# Side-Chain Replacements in a Nanobody Against a DUF985 Protein

The target was a bacterial DUF985 domain-containing protein.

Target sequence: MDFKTPSIKELFASLDLEPHVEGGYYRRTYQSDNMVTTTGGQRYRMTSIYYLWTKDSPIGHFHLNHSDIVHYYHLGDAIAYSLIFPDGTLETIMMGSDVVAGECLQLHVPGGVWKASRLMVGSTGFGLISEAVSPGFDYADMQLGDRQKLSARFPEHSVLVEKLTRG

Starting nanobody, numbered sequentially rather than by an antibody scheme: QVQLVESGGGLVQAGGSLRLSCAASGYTSSSIEVGWFRQAPGKEREGVAAMMADSGSALYADSVKGRFTISRDKGKNTVYLQMDSLKPEDTATYYCAAIVFPKGQFGKRHWGQGTQVTVSS

All structures and binding effects described here were predicted by a model, and none was measured experimentally.

## Glu33Ile + Phe101Gln

The predicted effect of Glu33Ile + Phe101Gln on binding was detrimental. In the starting binder, Glu33 in CDR1 hydrogen-bonded to target Tyr26 and Tyr139, while Phe101 in CDR3 lay along target Arg28 through Gln31. Isoleucine cannot form those hydrogen bonds, and glutamine lacks a broad nonpolar face. Either loss could have mattered, but the mutant could not be placed reliably on the target. The starting design remained the current lead.

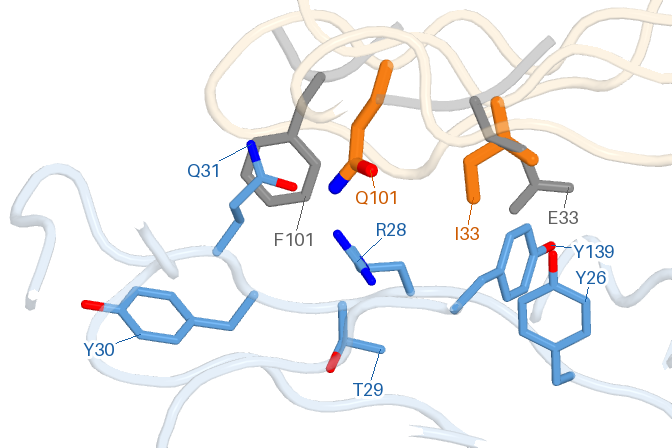
Glu33Ile + Phe101Gln, with old side chains in gray, new ones in orange, and target Tyr26, Arg28 through Gln31 and Tyr139 in blue. The close-ups each come from a single predicted structure, whose polar contacts are dashed; only those that persist from model to model count as bonds in the text.

## Leu59Phe

Predicted affinity for the target improved after Leu59Phe. Binder Leu59, in CDR2, touched target Glu22, Tyr139 and Met142. Phenylalanine kept those neighbors and also reached Val21 and Leu144, while the binder's framework Phe37 gained contact with target Val21. The larger ring probably covered this mostly hydrophobic patch more fully. This mutant became the current lead.

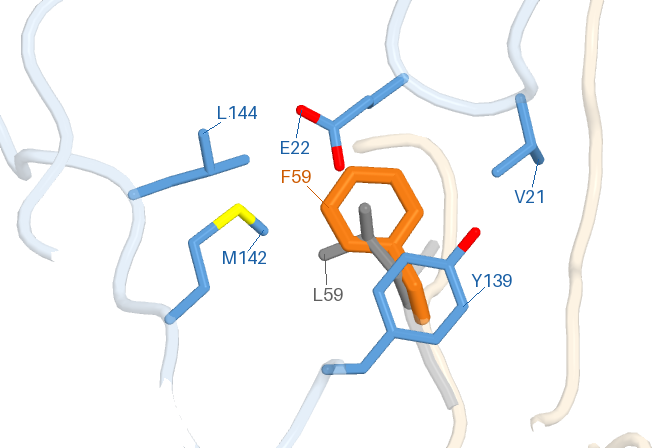
Leu59Phe beside target Val21, Glu22, Tyr139, Met142 and Leu144.

## Ser30Arg + Ile32Phe

Modelled binding under Ser30Arg + Ile32Phe was improved. In the binder's CDR1, Ser30 had no lasting partner, whereas arginine formed a salt bridge with target Asp33 and a hydrogen bond to the backbone of Gln31. Binder Ile32 had rested against target Arg28, and phenylalanine extended that contact to Gln31 and Phe137. Binder Met52 also met target Phe137, although binder Phe37 lost touch with target Pro19 and Val21.

Both larger side chains reached more of the target, so neither could be credited alone. Both were carried forward.

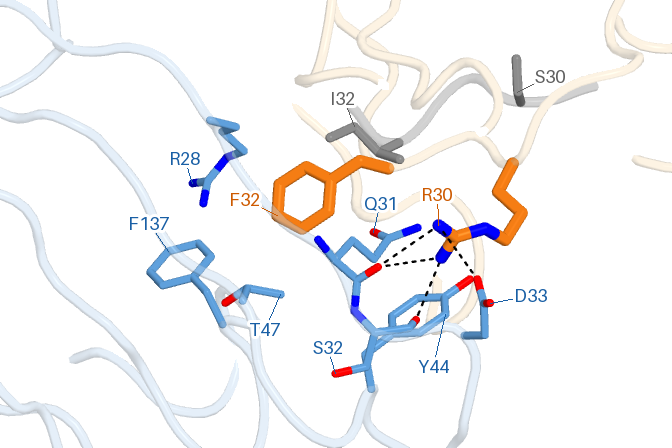
Ser30Arg + Ile32Phe near target Arg28, Gln31, Asp33 and Phe137.

## Met52Ile + Phe59Asp

Applied to the current lead, Met52Ile + Phe59Asp was predicted to disfavor binding. At binder position 52 in CDR2, isoleucine kept methionine's contacts with target Phe137, Asp138 and Tyr139. Aspartate at position 59 retained target Tyr139 but lost Val21, Met142 and Leu144. A short, charged side chain probably suited that hydrophobic patch poorly, though the isoleucine may also have contributed. Neither replacement was kept.

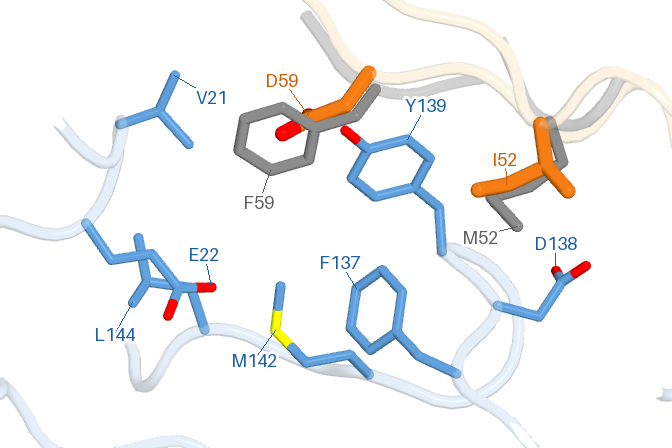
Met52Ile + Phe59Asp with target Val21, Phe137 through Tyr139, Met142 and Leu144.

## Phe101Tyr

The computed effect of Phe101Tyr on binding was strongly detrimental. Binder Phe101 had lain against target Arg28, Thr29, Tyr30 and Gln31, and the mutant yielded no trustworthy complex. Tyrosine adds only a hydroxyl, which suggested that the site had little room at the ring's tip or no partner for a buried polar group. Phenylalanine stayed.

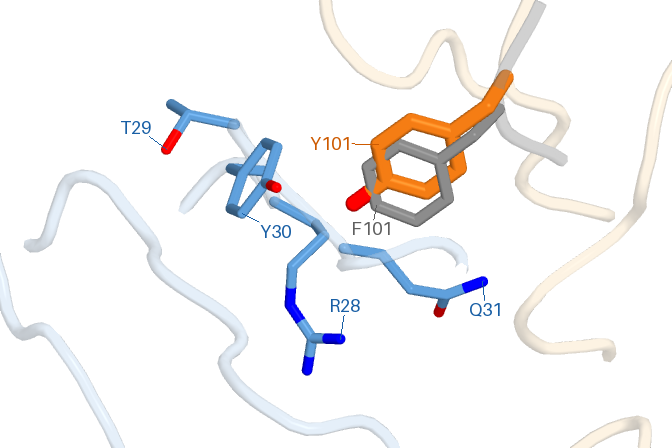
Phe101Tyr alongside target Arg28, Thr29, Tyr30 and Gln31.

## Phe32Arg

Predicted affinity fell sharply after Phe32Arg. The binder's ring had contacted target Arg28, Gln31 and Phe137, but with arginine the binding arrangement became uncertain. Both nonpolar residues, isoleucine and phenylalanine, had been accommodated here, so a positive charge near target Arg28 was a plausible cause. The current lead was unchanged.

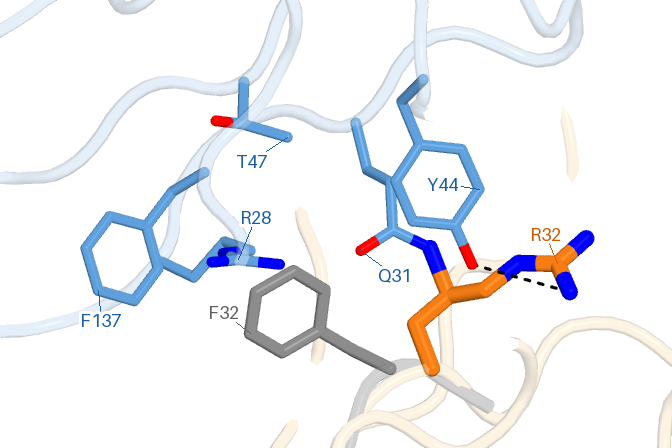
Phe32Arg near target Arg28, Gln31 and Phe137.

## Phe59Tyr + Phe106Arg

Modelled binding under Phe59Tyr + Phe106Arg was severely impaired. Tyrosine added a hydroxyl to the binder ring that faced target Val21, Tyr139, Met142 and Leu144. In CDR3, arginine replaced a ring lying against target Arg27, Thr29 and Tyr50, potentially bringing like charges together. Without a dependable structure or separate mutants, the two effects could not be untangled, and both replacements were dropped.

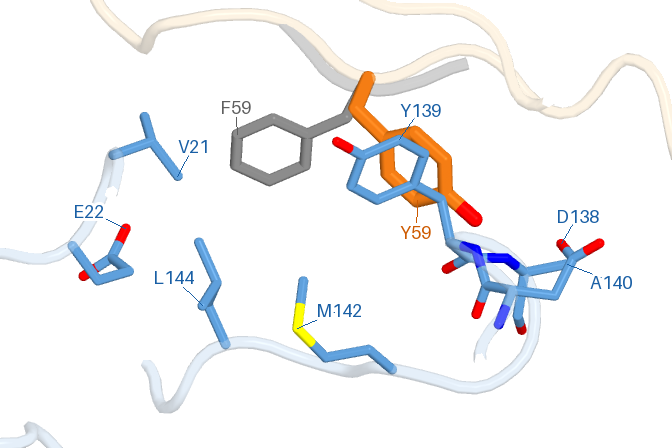
Phe59Tyr, with the mutant overlaid on the earlier design's pose, near target Val21, Tyr139, Met142 and Leu144.

## Arg30Lys

Applied to the current lead, Arg30Lys was predicted to disfavor binding strongly. Lysine preserved the charge but only grazed target Gln31, Asp33 and Tyr44, losing arginine's salt bridge and backbone hydrogen bond. Binder Phe32 also lost target Phe137, while binder Ser57, Phe59 and Ile99 picked up contacts.

Lysine's shorter reach could account for the missing bonds, but these changes did not by themselves establish why the penalty was so large. Arginine was retained.

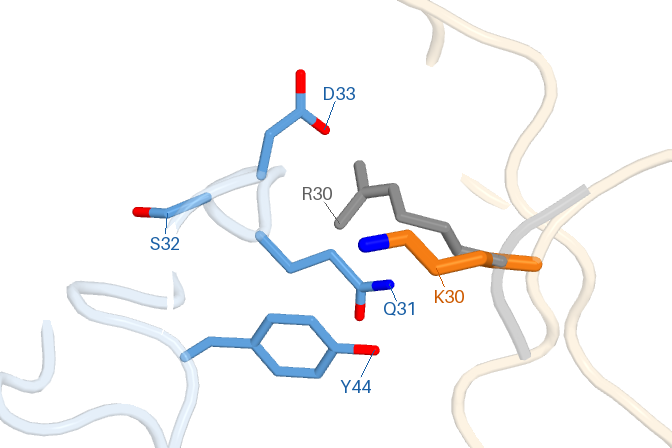
Arg30Lys with target Gln31, Ser32, Asp33 and Tyr44.

## Phe106Pro

Phe106Pro had a strongly detrimental effect on predicted binding. Proline removed the binder ring that met target Arg27, Thr29 and Tyr50, and no reliable complex emerged. Lost packing was a likely cause. Proline may also have constrained the backbone beside binder Gly107, which hydrogen-bonded to target Arg27 and Arg28. The mutant was set aside.

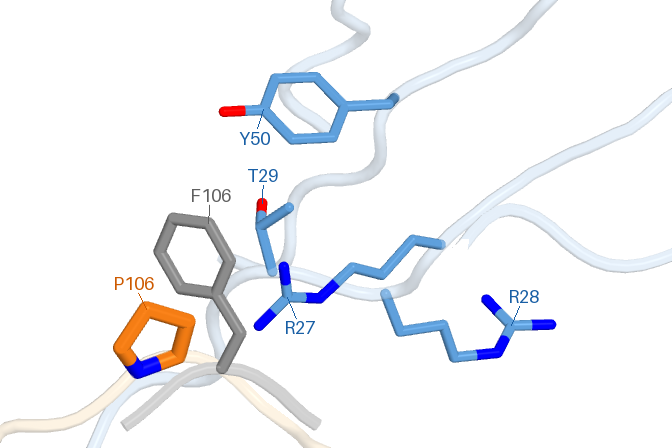
Phe106Pro beside target Arg27, Arg28, Thr29 and Tyr50.

## Met52Glu + Ser57Tyr

Computed affinity after Met52Glu + Ser57Tyr was greatly reduced. Both CDR2 residues had engaged target Asp138: binder Met52 lay across Phe137 through Tyr139, and binder Ser57 hydrogen-bonded to Asp138 while touching Ala140. Glutamate might have repelled that aspartate, and tyrosine might have been too bulky to reproduce serine's bond. The mutant's placement was too uncertain to check either idea, and the current lead stood.

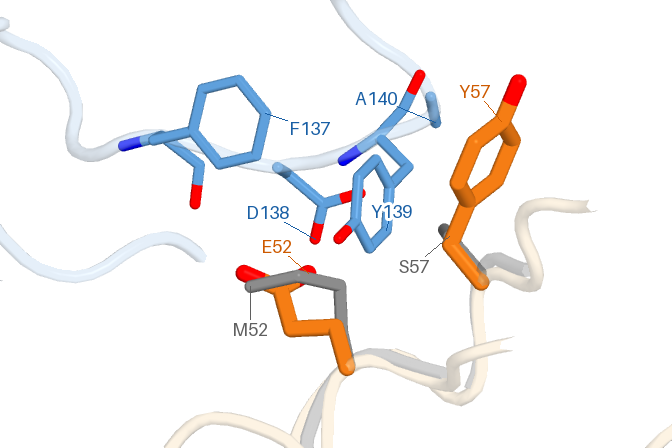
Met52Glu + Ser57Tyr, overlaid on the earlier design's pose, with target Phe137 through Ala140.

## Arg30Leu + Ser31Gly

Predicted binding under Arg30Leu + Ser31Gly was roughly preserved. Binder Arg30 had bonded to target Gln31 and Asp33, while binder Ser31 only brushed Gln31 and Tyr44. Neither new residue held a steady contact. Binder Phe32 again lost target Phe137, and binder Ser57 gained target Tyr139.

The salt bridge thus appeared dispensable, at least beside glycine, so its loss alone could not explain the lysine result. The contacts left that difference unresolved. This pair was not adopted.

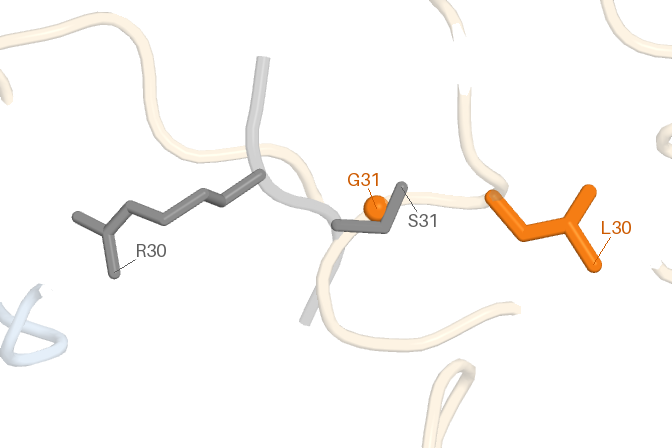
Arg30Leu + Ser31Gly, with the old binder overlaid on the new pose and no target residue near enough to draw.

## Met52Val

Applied to the current lead, Met52Val strongly disfavored modelled binding. The binder's long, flexible methionine had spanned target Phe137, Asp138 and Tyr139, whereas the valine mutant could not be positioned with confidence. Isoleucine, which also branches near the backbone, had kept those contacts, so insufficient reach seemed a likelier cause than branching alone. Methionine stayed.

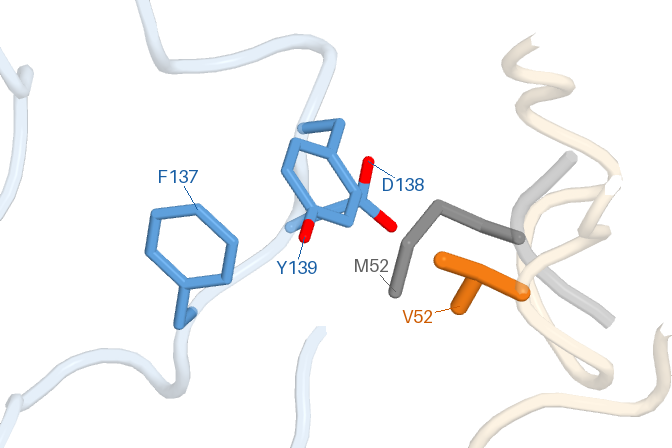
Met52Val next to target Phe137, Asp138 and Tyr139.

## Phe59Trp + Arg109Phe

The predicted effect of Phe59Trp + Arg109Phe on binding was about neutral. Tryptophan kept target Val21 and Tyr139 and hydrogen-bonded to Glu22, but gave up Met142 and Leu144. In CDR3, binder Arg109 had formed a salt bridge with target Glu18 and a hydrogen bond to Tyr26, whereas phenylalanine simply rested against both.

Elsewhere, binder Glu33 gained a salt bridge with target Arg28, binder Phe37 met target Pro19 and His20, and binder Phe32 lost target Phe137. Gains and losses may have cancelled, and the current lead was kept.

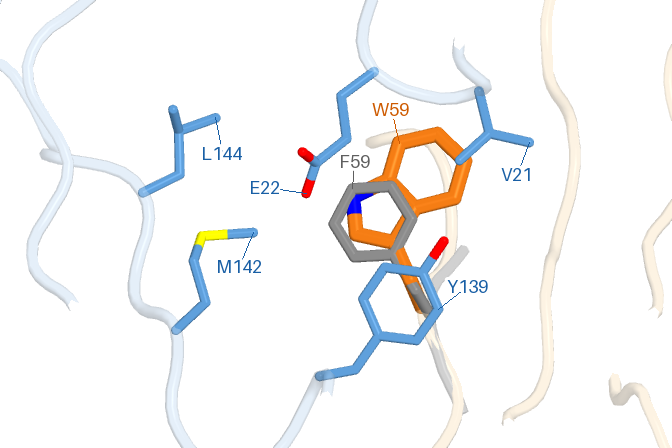
Phe59Trp among target Val21, Glu22, Tyr139, Met142 and Leu144.

## Phe106Gln

Expected affinity dropped steeply after Phe106Gln. Glutamine offered a flexible, polar amide where the binder's ring had met target Arg27, Thr29 and Tyr50, and no convincing bound arrangement resulted. Because glutamine lacks proline's backbone restriction, loss of the ring looked like the shared problem. The replacement was discarded.

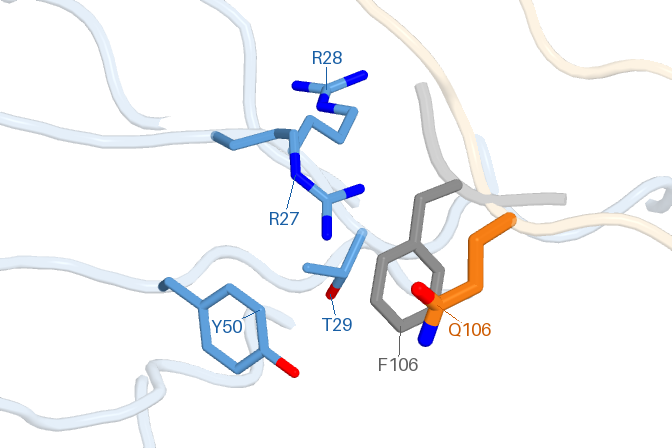
Phe106Gln near target Arg27 through Thr29 and Tyr50.

## Phe106Ile

Computed binding under Phe106Ile was greatly impaired. Isoleucine kept the binder position nonpolar, yet the complex was again poorly defined. Hydrophobicity alone therefore seemed insufficient: the flat groups of target Arg27 and Tyr50 probably suited an aromatic ring better than a smaller, branched chain. The current lead kept Phe106.

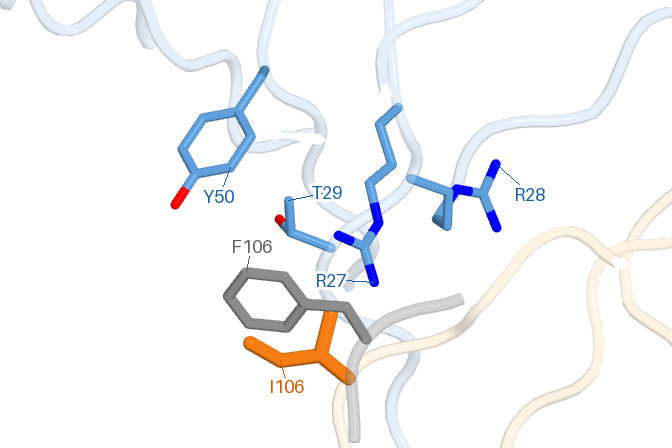
Phe106Ile with target Arg27 through Thr29 and Tyr50.

## Phe101Glu + Phe106Gly

Applied to the current lead, Phe101Glu + Phe106Gly was predicted to weaken binding greatly. Of the target stretch from Arg28 to Gln31, glutamate touched only Gln31. Glycine made a backbone-to-backbone hydrogen bond with target Thr29 but had no side chain to cover Arg27 or Tyr50. That bond and scattered gains elsewhere apparently could not offset removing both CDR3 rings. Neither replacement was carried forward.

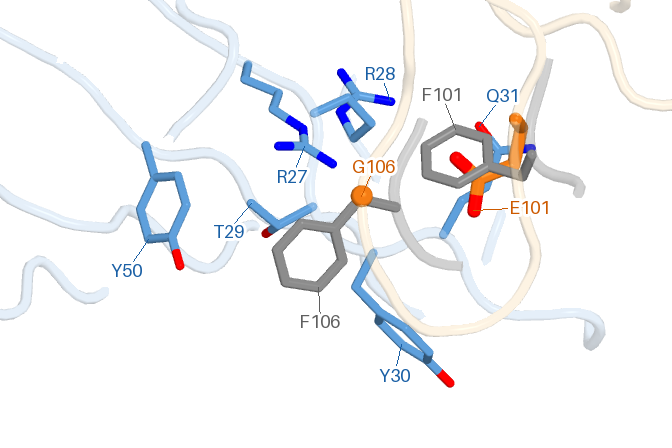
Phe101Glu + Phe106Gly alongside target Arg27 through Gln31 and Tyr50.

## Asp54Leu

The predicted effect of Asp54Leu on binding was favorable. Binder Asp54, in CDR2, had touched and hydrogen-bonded to target Tyr44. Leucine gave up the bond but nestled against target Met35, Arg43 and Tyr44. Broader nonpolar contact, without the cost of stripping water from a carboxylate, probably outweighed that loss. This mutant became the current lead.

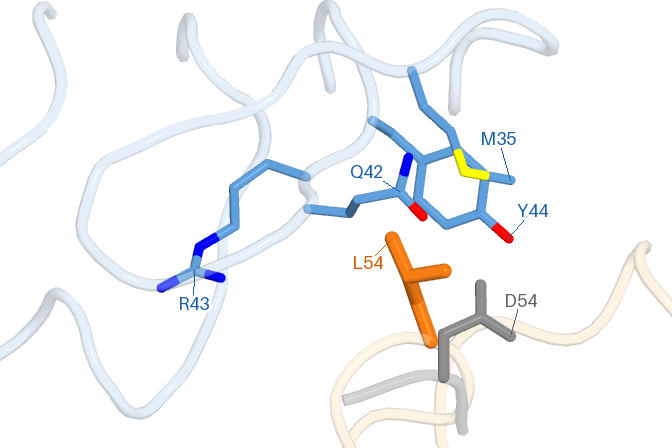
Asp54Leu beside target Met35, Gln42, Arg43 and Tyr44.

## Ser30Arg + Ile32Phe + Asp54Leu + Leu59Phe

The best design overall combined these replacements. It was predicted to bind far better than the starting nanobody, with a confidently modelled interface.

Final sequence: QVQLVESGGGLVQAGGSLRLSCAASGYTSRSFEVGWFRQAPGKEREGVAAMMALSGSAFYADSVKGRFTISRDKGKNTVYLQMDSLKPEDTATYYCAAIVFPKGQFGKRHWGQGTQVTVSS

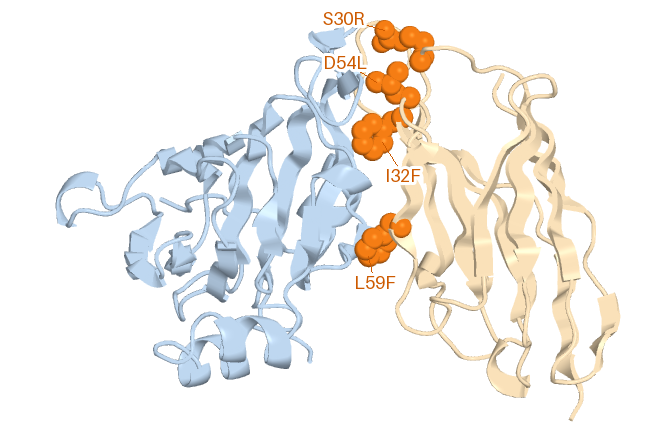
The whole final complex, with the target in pale blue, the binder in pale orange and side chains that differ from the start as orange spheres.

## What the predictions favored

Above all, the predictions favored phenylalanine at binder positions 101 and 106, covering target Arg27 through Gln31 and Tyr50. Every mutant that altered either ring fared worse, even with tyrosine at 101 or isoleucine at 106. Phenylalanine also suited binder position 32, beside target Arg28.

In CDR2, they favored nonpolar side chains with enough reach: methionine at 52 across target Phe137 through Tyr139, leucine at 54 against target Met35 and Tyr44, and phenylalanine at 59 against target Val21, Tyr139 and Leu144.

Polar contacts from binder Arg30, Glu33, Ser55, Ser57, Arg109 and the Gly107 backbone completed the interface, though their individual importance was less clear. Each arginine could be exchanged within a paired mutant at little predicted cost, yet lysine at 30 was strongly disfavored.

The other changes to avoid were losing either CDR3 ring, shortening position 52 to valine and placing arginine at 32. Acidic residues at 52 and 59 also looked unfavorable, although they were tried only in pairs.